Interviewer: What is the target, and where does the binder sit?

Designer: It is a polyhydroxyalkanoic acid system protein from Xanthobacteraceae. The site is largely helical, with nonpolar side chains interspersed with lysines and glutamines. A 76-residue minibinder meets it mainly through the first of its two helices. All structures and outcomes here are computed predictions, untested by experiment.

Interviewer: The target sequence is: MAPPLTVSVPHKLGREEAVRRLQQGTSLLREKFGNQVQILEETWVDSNLDFRIAAMGQQASGKIEVADDQVNLAVELPYLLHLAGTKIKEMVQKQGALLLEKK

The starting binder is: SNNEERRARALFQMEPVRIVLYPVDKRTAQLRAEAASGGGMPPEEIRRRLEELARWRRQLLEELRRLREEAEAASN

This is the structural model for those sequences.
Amino acid sequence: MAPPLTVSVPHKLGREEAVRRLQQGTSLLREKFGNQVQILEETWVDSNLDFRIAAMGQQASGKIEVADDQVNLAVELPYLLHLAGTKIKEMVQKQGALLLEKK
Amino acid sequence: SNNEERRARALFQMEPVRIVLYPVDKRTAQLRAEAASGGGMPPEEIRRRLEELARWRRQLLEELRRLREEAEAASN
């Protein structure tokens, strides 16, 4: 099994606002990606999210931990998506930074 | 307008597909080279992985074609 993809995104929102942004962001990403992404599981416990998604004929699962000054993501990618893991990490980092940008 | 949004969404959705196609093709080439050199992976396993990559590649290319057609239709 390949190791999980890990991403850390710093932020200045504070934990509660970051959670609110992530909750809105998953809905916006689903709307934006349409049929490319299906959220199979989204379970929040406090500031931690367990998720499972289907994309491009593959499934991925992971966890998000929201802290006061950063968001930590760990994703288990199936073999075929792992082949693109570096690029997926880059995309997640960029989109996460945009989502958590203070305005 | 609705058409501008549909076109933009289709174009946006093409990028993740392109991102995955590159490493799929790179891995395919690696496995073909391994098969030719008689490397460590058993030939049947190489063939199975090549078949999986080919199926996925066809699906990705079909998705790109669909998205391009949707973007083009939204330009009407």
């Amino acid at each position: 099994m390949a190791p999980p993809l890990t991403v850390s995104v710093p932020h200045k929102l504070g934990r509660e606002e970051a959670v609110r942004r992530l909750q809105q962001g998953t809905s916006l990403l689903r709307e934006k990606f349409g049929n490319q992404v299906q959220i199979l599981e989204e379970t929040w416990v406090d500031s931690n999210l367990d998720f499972r998604i289907a994309a491009m004929g593959q499934q991925a699962s992971g966890k998000i931990e929201v802290a006061d000054d950063q968001v930590n993501l760990a994703v288990e990618l199936p073999y075929l998506l792992h082949l693109a893991g570096t690029k997926i990490k880059e995309m997640v980092q960029k989109q996460g930074a945009l989502l958590l940008e203070k305005k | 307008s609705n058409n501008e949004e549909r076109r933009a969404r289709a174009l946006f959705q093409m990028e993740p597909v392109r991102i995955v196609l590159y490493p799929v093709d790179k891995r395919t080439a690696q496995l073909r080279a391994e098969a030719a050199s008689g490397g460590g992976m058993p030939p049947e396993e190489i063939r199975r992985r090549l078949e999986e990559l080919a199926r996925w590649r066809r699906q990705l290319l079909e998705e790109l074609r669909r998205l391009r057609e949707e973007a083009e239709a939204a330009s009407n």

The first candidate is R9Y, in binder helix 1, where arginine only grazes the target's E31 and K32. Is it predicted to strengthen or weaken binding?

Designer: To weaken it. The binder can no longer be placed reliably. An aromatic ring may suit those charged neighbours poorly, though such faint contacts explain little.

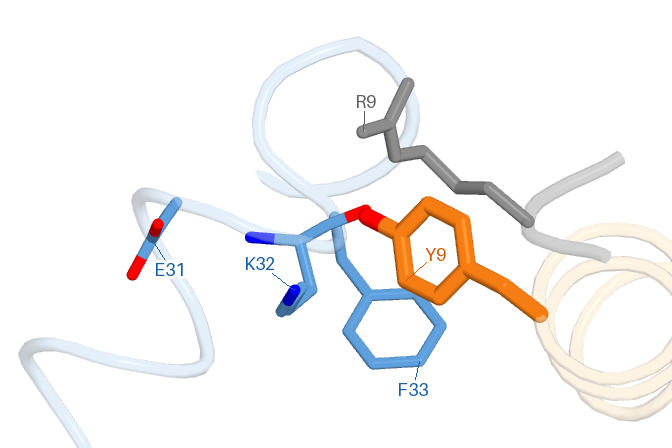
R9Y near target E31, K32 and F33, with the old side chain gray, the new one orange and target residues blue. These views use one predicted model apiece and draw its polar contacts as dashes; a bond that most other predictions lack is treated as absent in the text.

Interviewer: P23I replaces a helix 1 proline resting on target L83 and A84. Tell me if it compromises binding.

Designer: Yes, predicted binding suffers, and no dependable arrangement emerges. Branched isoleucine may be too bulky so close to the target helix.

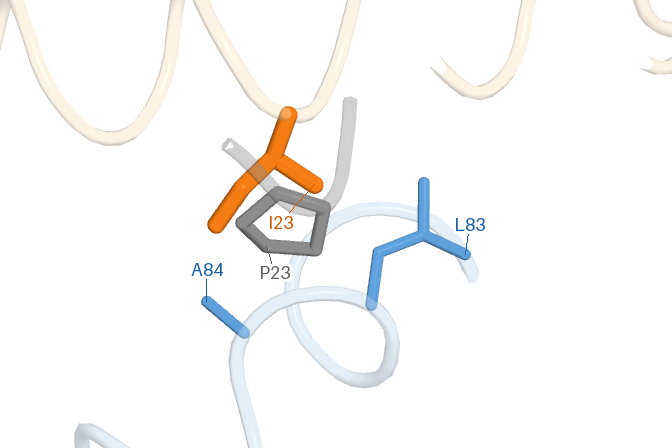
P23I beside target L83 and A84.

Interviewer: P23A changes the same proline beside target L83 and A84. Does it undermine what the starting design does well?

Designer: No, it builds on it, with a large predicted gain. It becomes the template, the best design so far, on which further mutations are made. A23 sits against target L80, while binder Y22 gains contact with target K87, and binder R27 packs against target Y79. Alanine is small and restores the backbone hydrogen bond donor that proline lacks, which may let the helix settle more snugly.

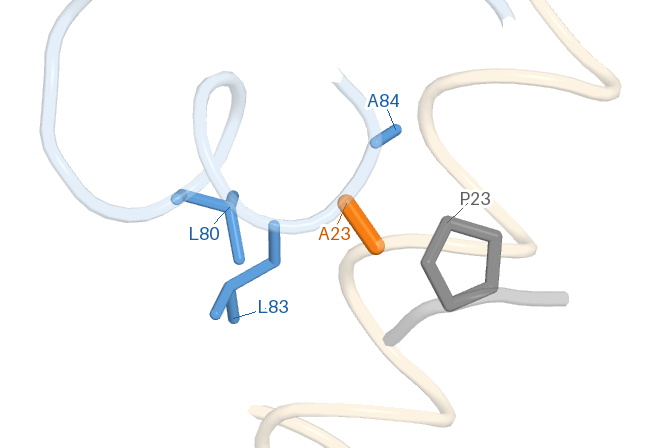
P23A with target L80, L83 and A84.

Interviewer: R27V and Q30I come together in helix 1. R27 lies against target Y79, L80 and L83, while Q30 hydrogen-bonds to that tyrosine and touches L83. Is binding predicted to strengthen or weaken?

Designer: To weaken greatly, with no reliable placement. Both replacements lose polar tips and branch near the backbone, which helices tend to disfavor. Neither can be blamed alone.

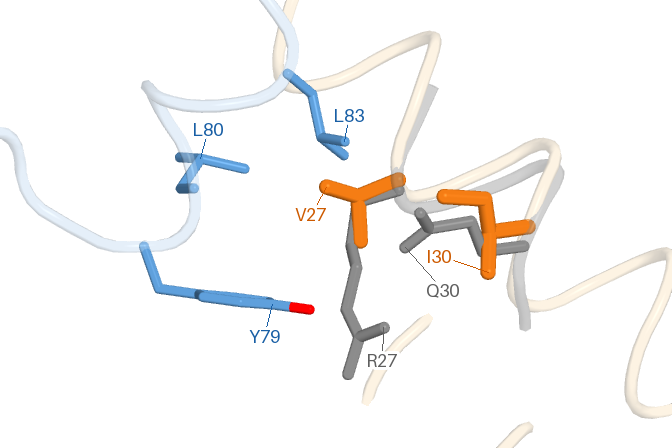
R27V and Q30I with target Y79, L80 and L83.

Interviewer: K26I changes a helix 1 lysine touching target L83, and N76D changes the binder's tail, which has no lasting target contact. Tell me if the pair compromises binding.

Designer: No, predicted binding is intact, at about the same level, so the template stays. I26 still touches target L83, and D76 remains uninvolved. Isoleucine probably stands in for lysine's hydrocarbon stem.

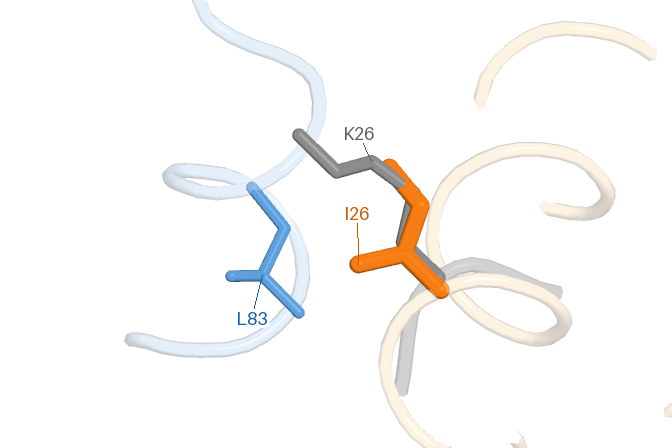
K26I beside target L83.

Interviewer: Q30F replaces the glutamine that hydrogen-bonds to target Y79 and leans on L83. Does it undermine the template?

Designer: Yes, predicted binding falls. Phenylalanine finds no lasting contact with the target. It cannot make the amide's hydrogen bond and apparently offers no packing in exchange.

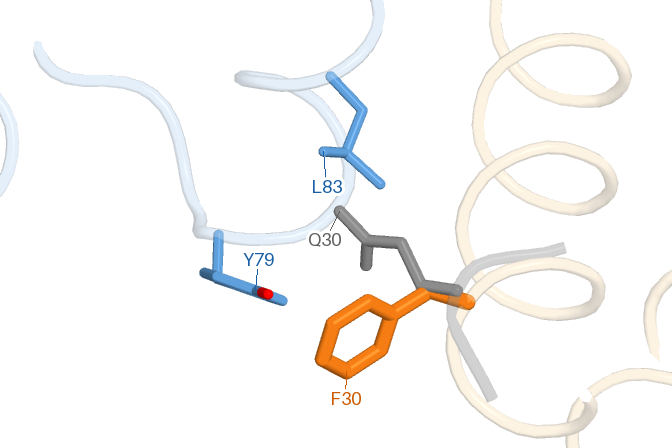
Q30F with target Y79 and L83.

Interviewer: K26A trims the lysine lying on target L83. Is binding expected to strengthen or weaken?

Designer: Neither; predicted binding stays about the same, and the template keeps lysine. Alanine still reaches target L83. Together with the isoleucine candidate, this suggests that neither charge nor length matters much here.

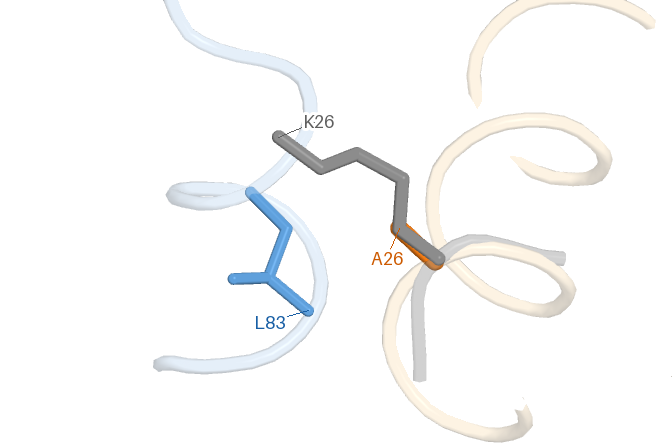
K26A beside target L83.

Interviewer: V20L lengthens a helix 1 valine that touches target M56. Tell me if that compromises binding.

Designer: No, modelled binding holds about level. Leucine keeps target M56 and also reaches L80, but an added contact need not be an improvement. Valine stays.

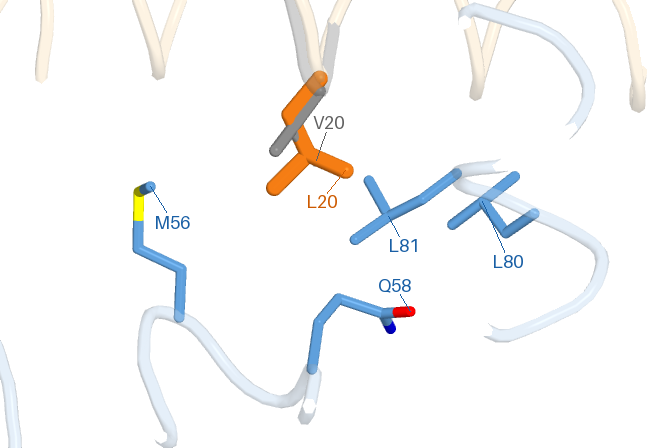
V20L among target M56, Q58, L80 and L81.

Interviewer: A23L enlarges the alanine against target L80. Does it undermine the template's fit?

Designer: Yes, predicted binding drops sharply, and the binder's position becomes uncertain. The neighbouring surface is nonpolar, but there seems to be too little room for leucine.

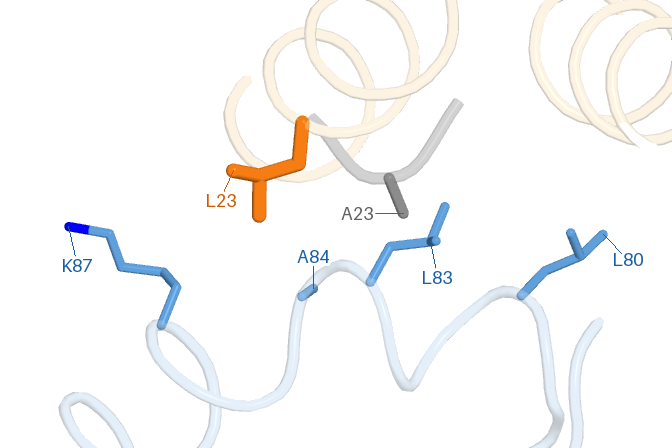
A23L with target L80, L83, A84 and K87.

Interviewer: A23E changes that same contact with target L80, alongside E63L in helix 2, where glutamate just brushes target Q36. Is the prediction stronger or weaker binding?

Designer: Weaker. E23 lies on target L83 and A84 instead, and L63 only skims target Q36 and M56. Binder W56 gains target L81, but binder F12, E15 and I19 lose target Q95, M91 and I88, respectively. A larger, charged residue at 23 may disturb the helix's seating, although the two mutations aren't separated.

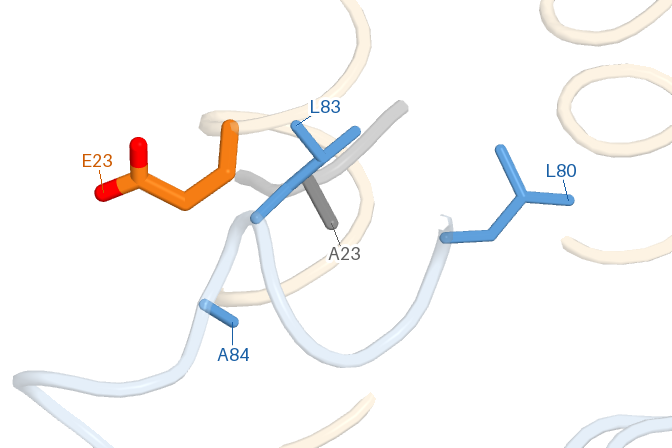
A23E with target L80, L83 and A84.

Interviewer: R27K keeps the charge of the arginine spanning target Y79, L80 and L83. Tell me if it compromises binding.

Designer: Yes, binding is predicted to be compromised. Lysine keeps both leucines but loses the tyrosine. Positive charge alone seems insufficient; arginine's reach and flat end probably matter.

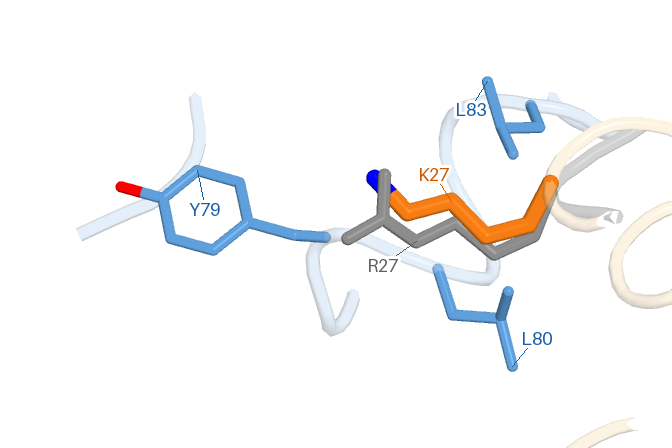
R27K with target Y79, L80 and L83.

Interviewer: Y22E replaces a helix 1 tyrosine resting on target A84 and K87. Does it undermine the template?

Designer: Yes, computed binding weakens. Glutamate makes no persistent contact, despite the nearby lysine. Binder A23 moves from target L80 to L83, and binder R27 gains a hydrogen bond to target Y79, while binder E15 and I19 lose target M91 and I88. The ring's packing may help keep the helix aligned.

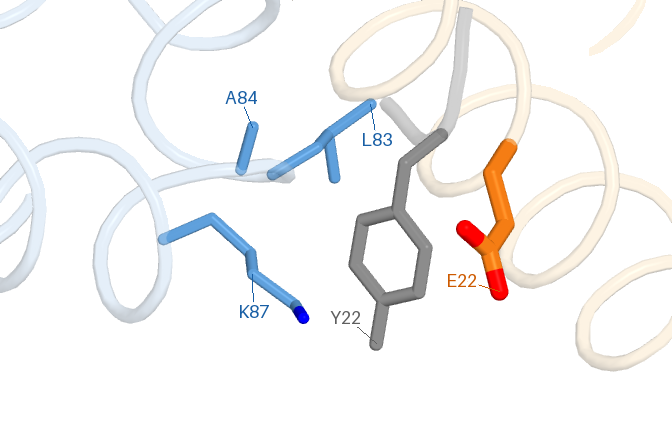
Y22E with target L83, A84 and K87.

Interviewer: R27Q puts a neutral amide where arginine covers target Y79, L80 and L83. Is it predicted to strengthen or weaken binding?

Designer: To weaken it. Glutamine retains only target L80. As with lysine, a shorter side chain covers less of the patch, which plausibly explains the loss.

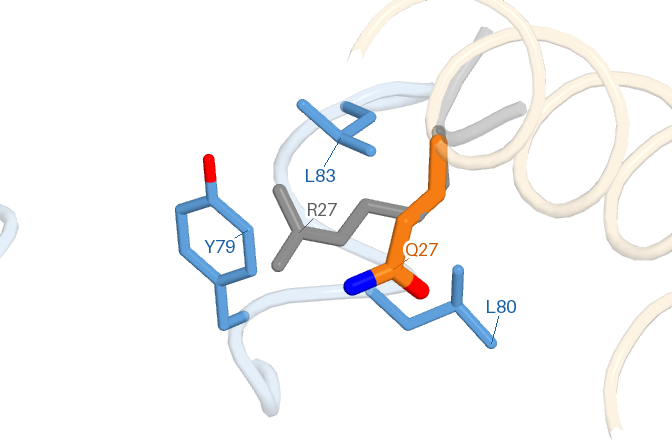
R27Q with target Y79, L80 and L83.

Interviewer: E15R and Q30M are paired in helix 1. E15 lies against target M91, and Q30 meets target L83 and hydrogen-bonds to Y79. Tell me if they compromise binding.

Designer: They do, in the prediction. Neither new side chain stays in touch with the target, although binder R27 picks up a hydrogen bond to target Y79. Lost contacts at either position could be responsible.

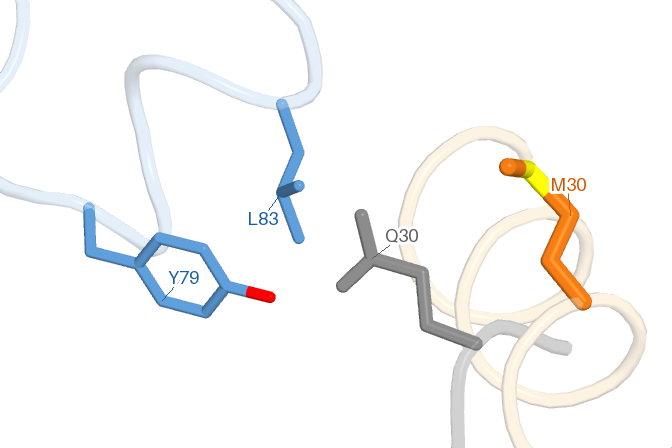
Q30M with target Y79 and L83.

Interviewer: E15F alone replaces the glutamate on target M91. Does it undermine what the template does well?

Designer: Yes, predicted binding is far weaker, with no trustworthy placement. Aromatic rings often pair well with methionine, so that contact doesn't explain the result.

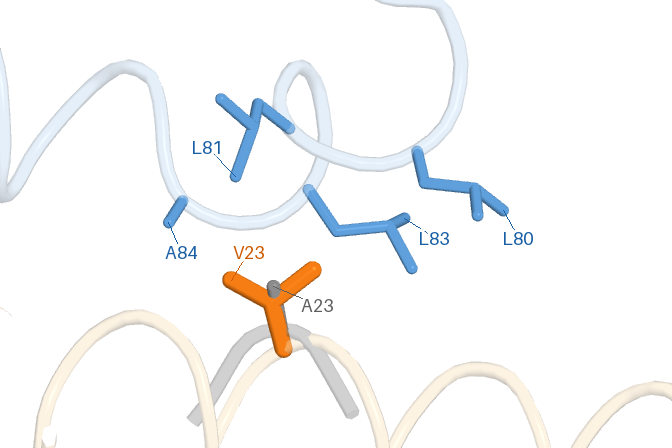
A23V with target L80, L81, L83 and A84.

Interviewer: Before going on, take the candidate that comes just ahead of E15F: A23V, which adds two methyl groups to the alanine on target L80. Is it predicted to strengthen or weaken binding?

Designer: To weaken it greatly, again leaving the binder without a reliable position. Even valine appears too bulky, consistent with the other enlargements at 23. Neither A23V nor E15F is carried forward, so the template keeps A23 and E15.

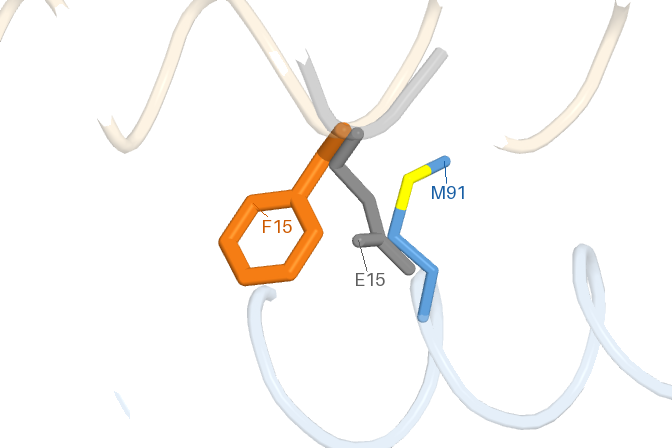
E15F beside target M91.

Interviewer: W56Y is in binder helix 2, where the template's tryptophan rests on target L80. Tell me if it compromises binding.

Designer: It doesn't; predicted binding strengthens, and W56Y joins P23A in the template. Tyrosine keeps target L80, lies against target M56, and hydrogen-bonds to that methionine's backbone and to target Q58. Its smaller ring seems to preserve the packing while placing a hydroxyl near polar partners.

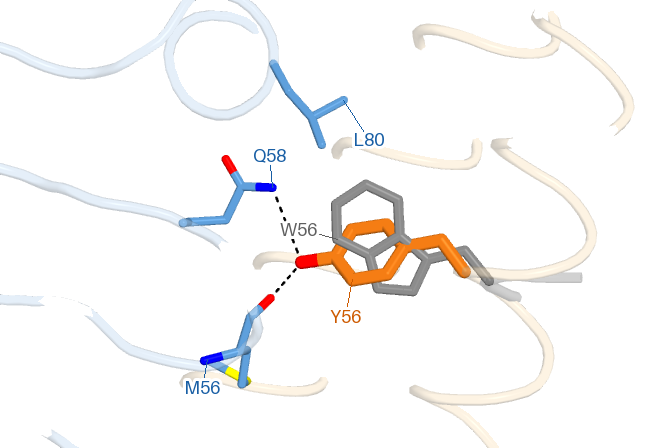
Binder W56Y with target M56, Q58 and L80.

Interviewer: R9D and F12L come together in helix 1. R9 now touches target K32, and F12 lies on target K32, F33 and Q95. Do they undermine the template?

Designer: No, they build on it. Predicted binding improves, and both are carried forward. D9 forms a salt bridge with target K32 and also meets F33, while L12 only brushes target F33 and Q95. Binder E5 gains a salt bridge to the same lysine. Binder Q13 trades its hydrogen bond to that lysine's backbone for packing and a backbone hydrogen bond with target Q36, which loses its bond to binder E63. Replacing a like charge with an opposite one plausibly helps, but neither mutation is isolated.

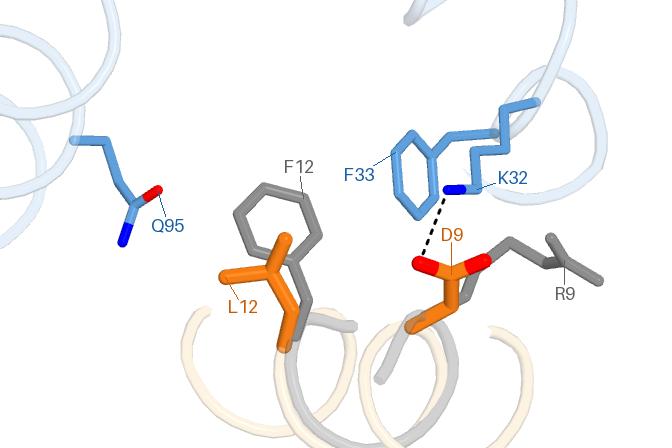
R9D and F12L with target K32, F33 and Q95.

Interviewer: I19A and V20I alter neighbours in helix 1. I19 nestles against target K87, I88 and M91, and V20 now touches target M56 and L81. Is binding predicted to strengthen or weaken?

Designer: To weaken greatly. A19 retains only target K87, while I20 keeps valine's partners. The binder shifts: its A23 gains target L83 and A84, and its R27 hydrogen-bonds to target Y79, but its D9 loses packing against target K32, and its Y22 leaves target A84 and K87. Lost nonpolar bulk at 19 is a likely cause, though V20I may contribute.

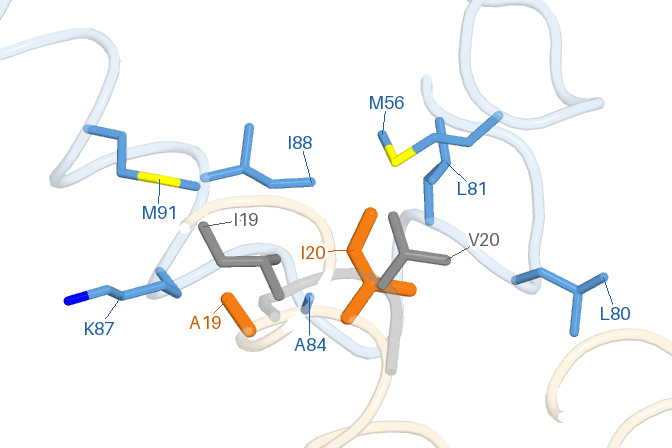
I19A and V20I with target M56, L80, L81, A84, K87, I88 and M91.

Interviewer: Which design comes out best overall?

Designer: The one carrying R9D, F12L, P23A and W56Y. It is predicted to bind far better than the start, with a confidently modelled interface. Its sequence is: SNNEERRADALLQMEPVRIVLYAVDKRTAQLRAEAASGGGMPPEEIRRRLEELARYRRQLLEELRRLREEAEAASN

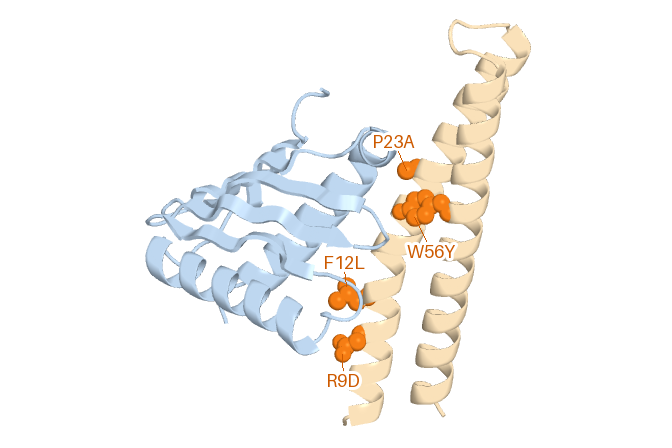
The final complex, with the target pale blue, the binder pale orange and side chains that differ from the start as orange spheres.

Interviewer: What does this target want from a binder?

Designer: The predictions favor a closely seated helix with a nonpolar middle. That means alanine at binder position 23 against target L80, isoleucine at 19 against target K87, I88 and M91, and valine or leucine at 20 against target M56.

Around these, they favor binder Y22 over target A84 and K87, binder R27 across target Y79, L80 and L83, binder Q30 hydrogen-bonded to target Y79, and binder E15 beside target M91. On helix 2, tyrosine at 56 combines packing with hydrogen bonds. Near target K32, they favor aspartate at binder position 9, seen only together with leucine at 12. Binder position 26 is tolerant.

They argue against proline or larger side chains in place of the binder's A23, shortening its R27, putting the aromatic rings tried at 9, 15 or 30, and exchanging its Y22 for glutamate. Trimming its I19 is probably costly too. Added hydrophobic bulk alone brings no predicted gain in these candidates; each side chain has to fit the space and the partners available.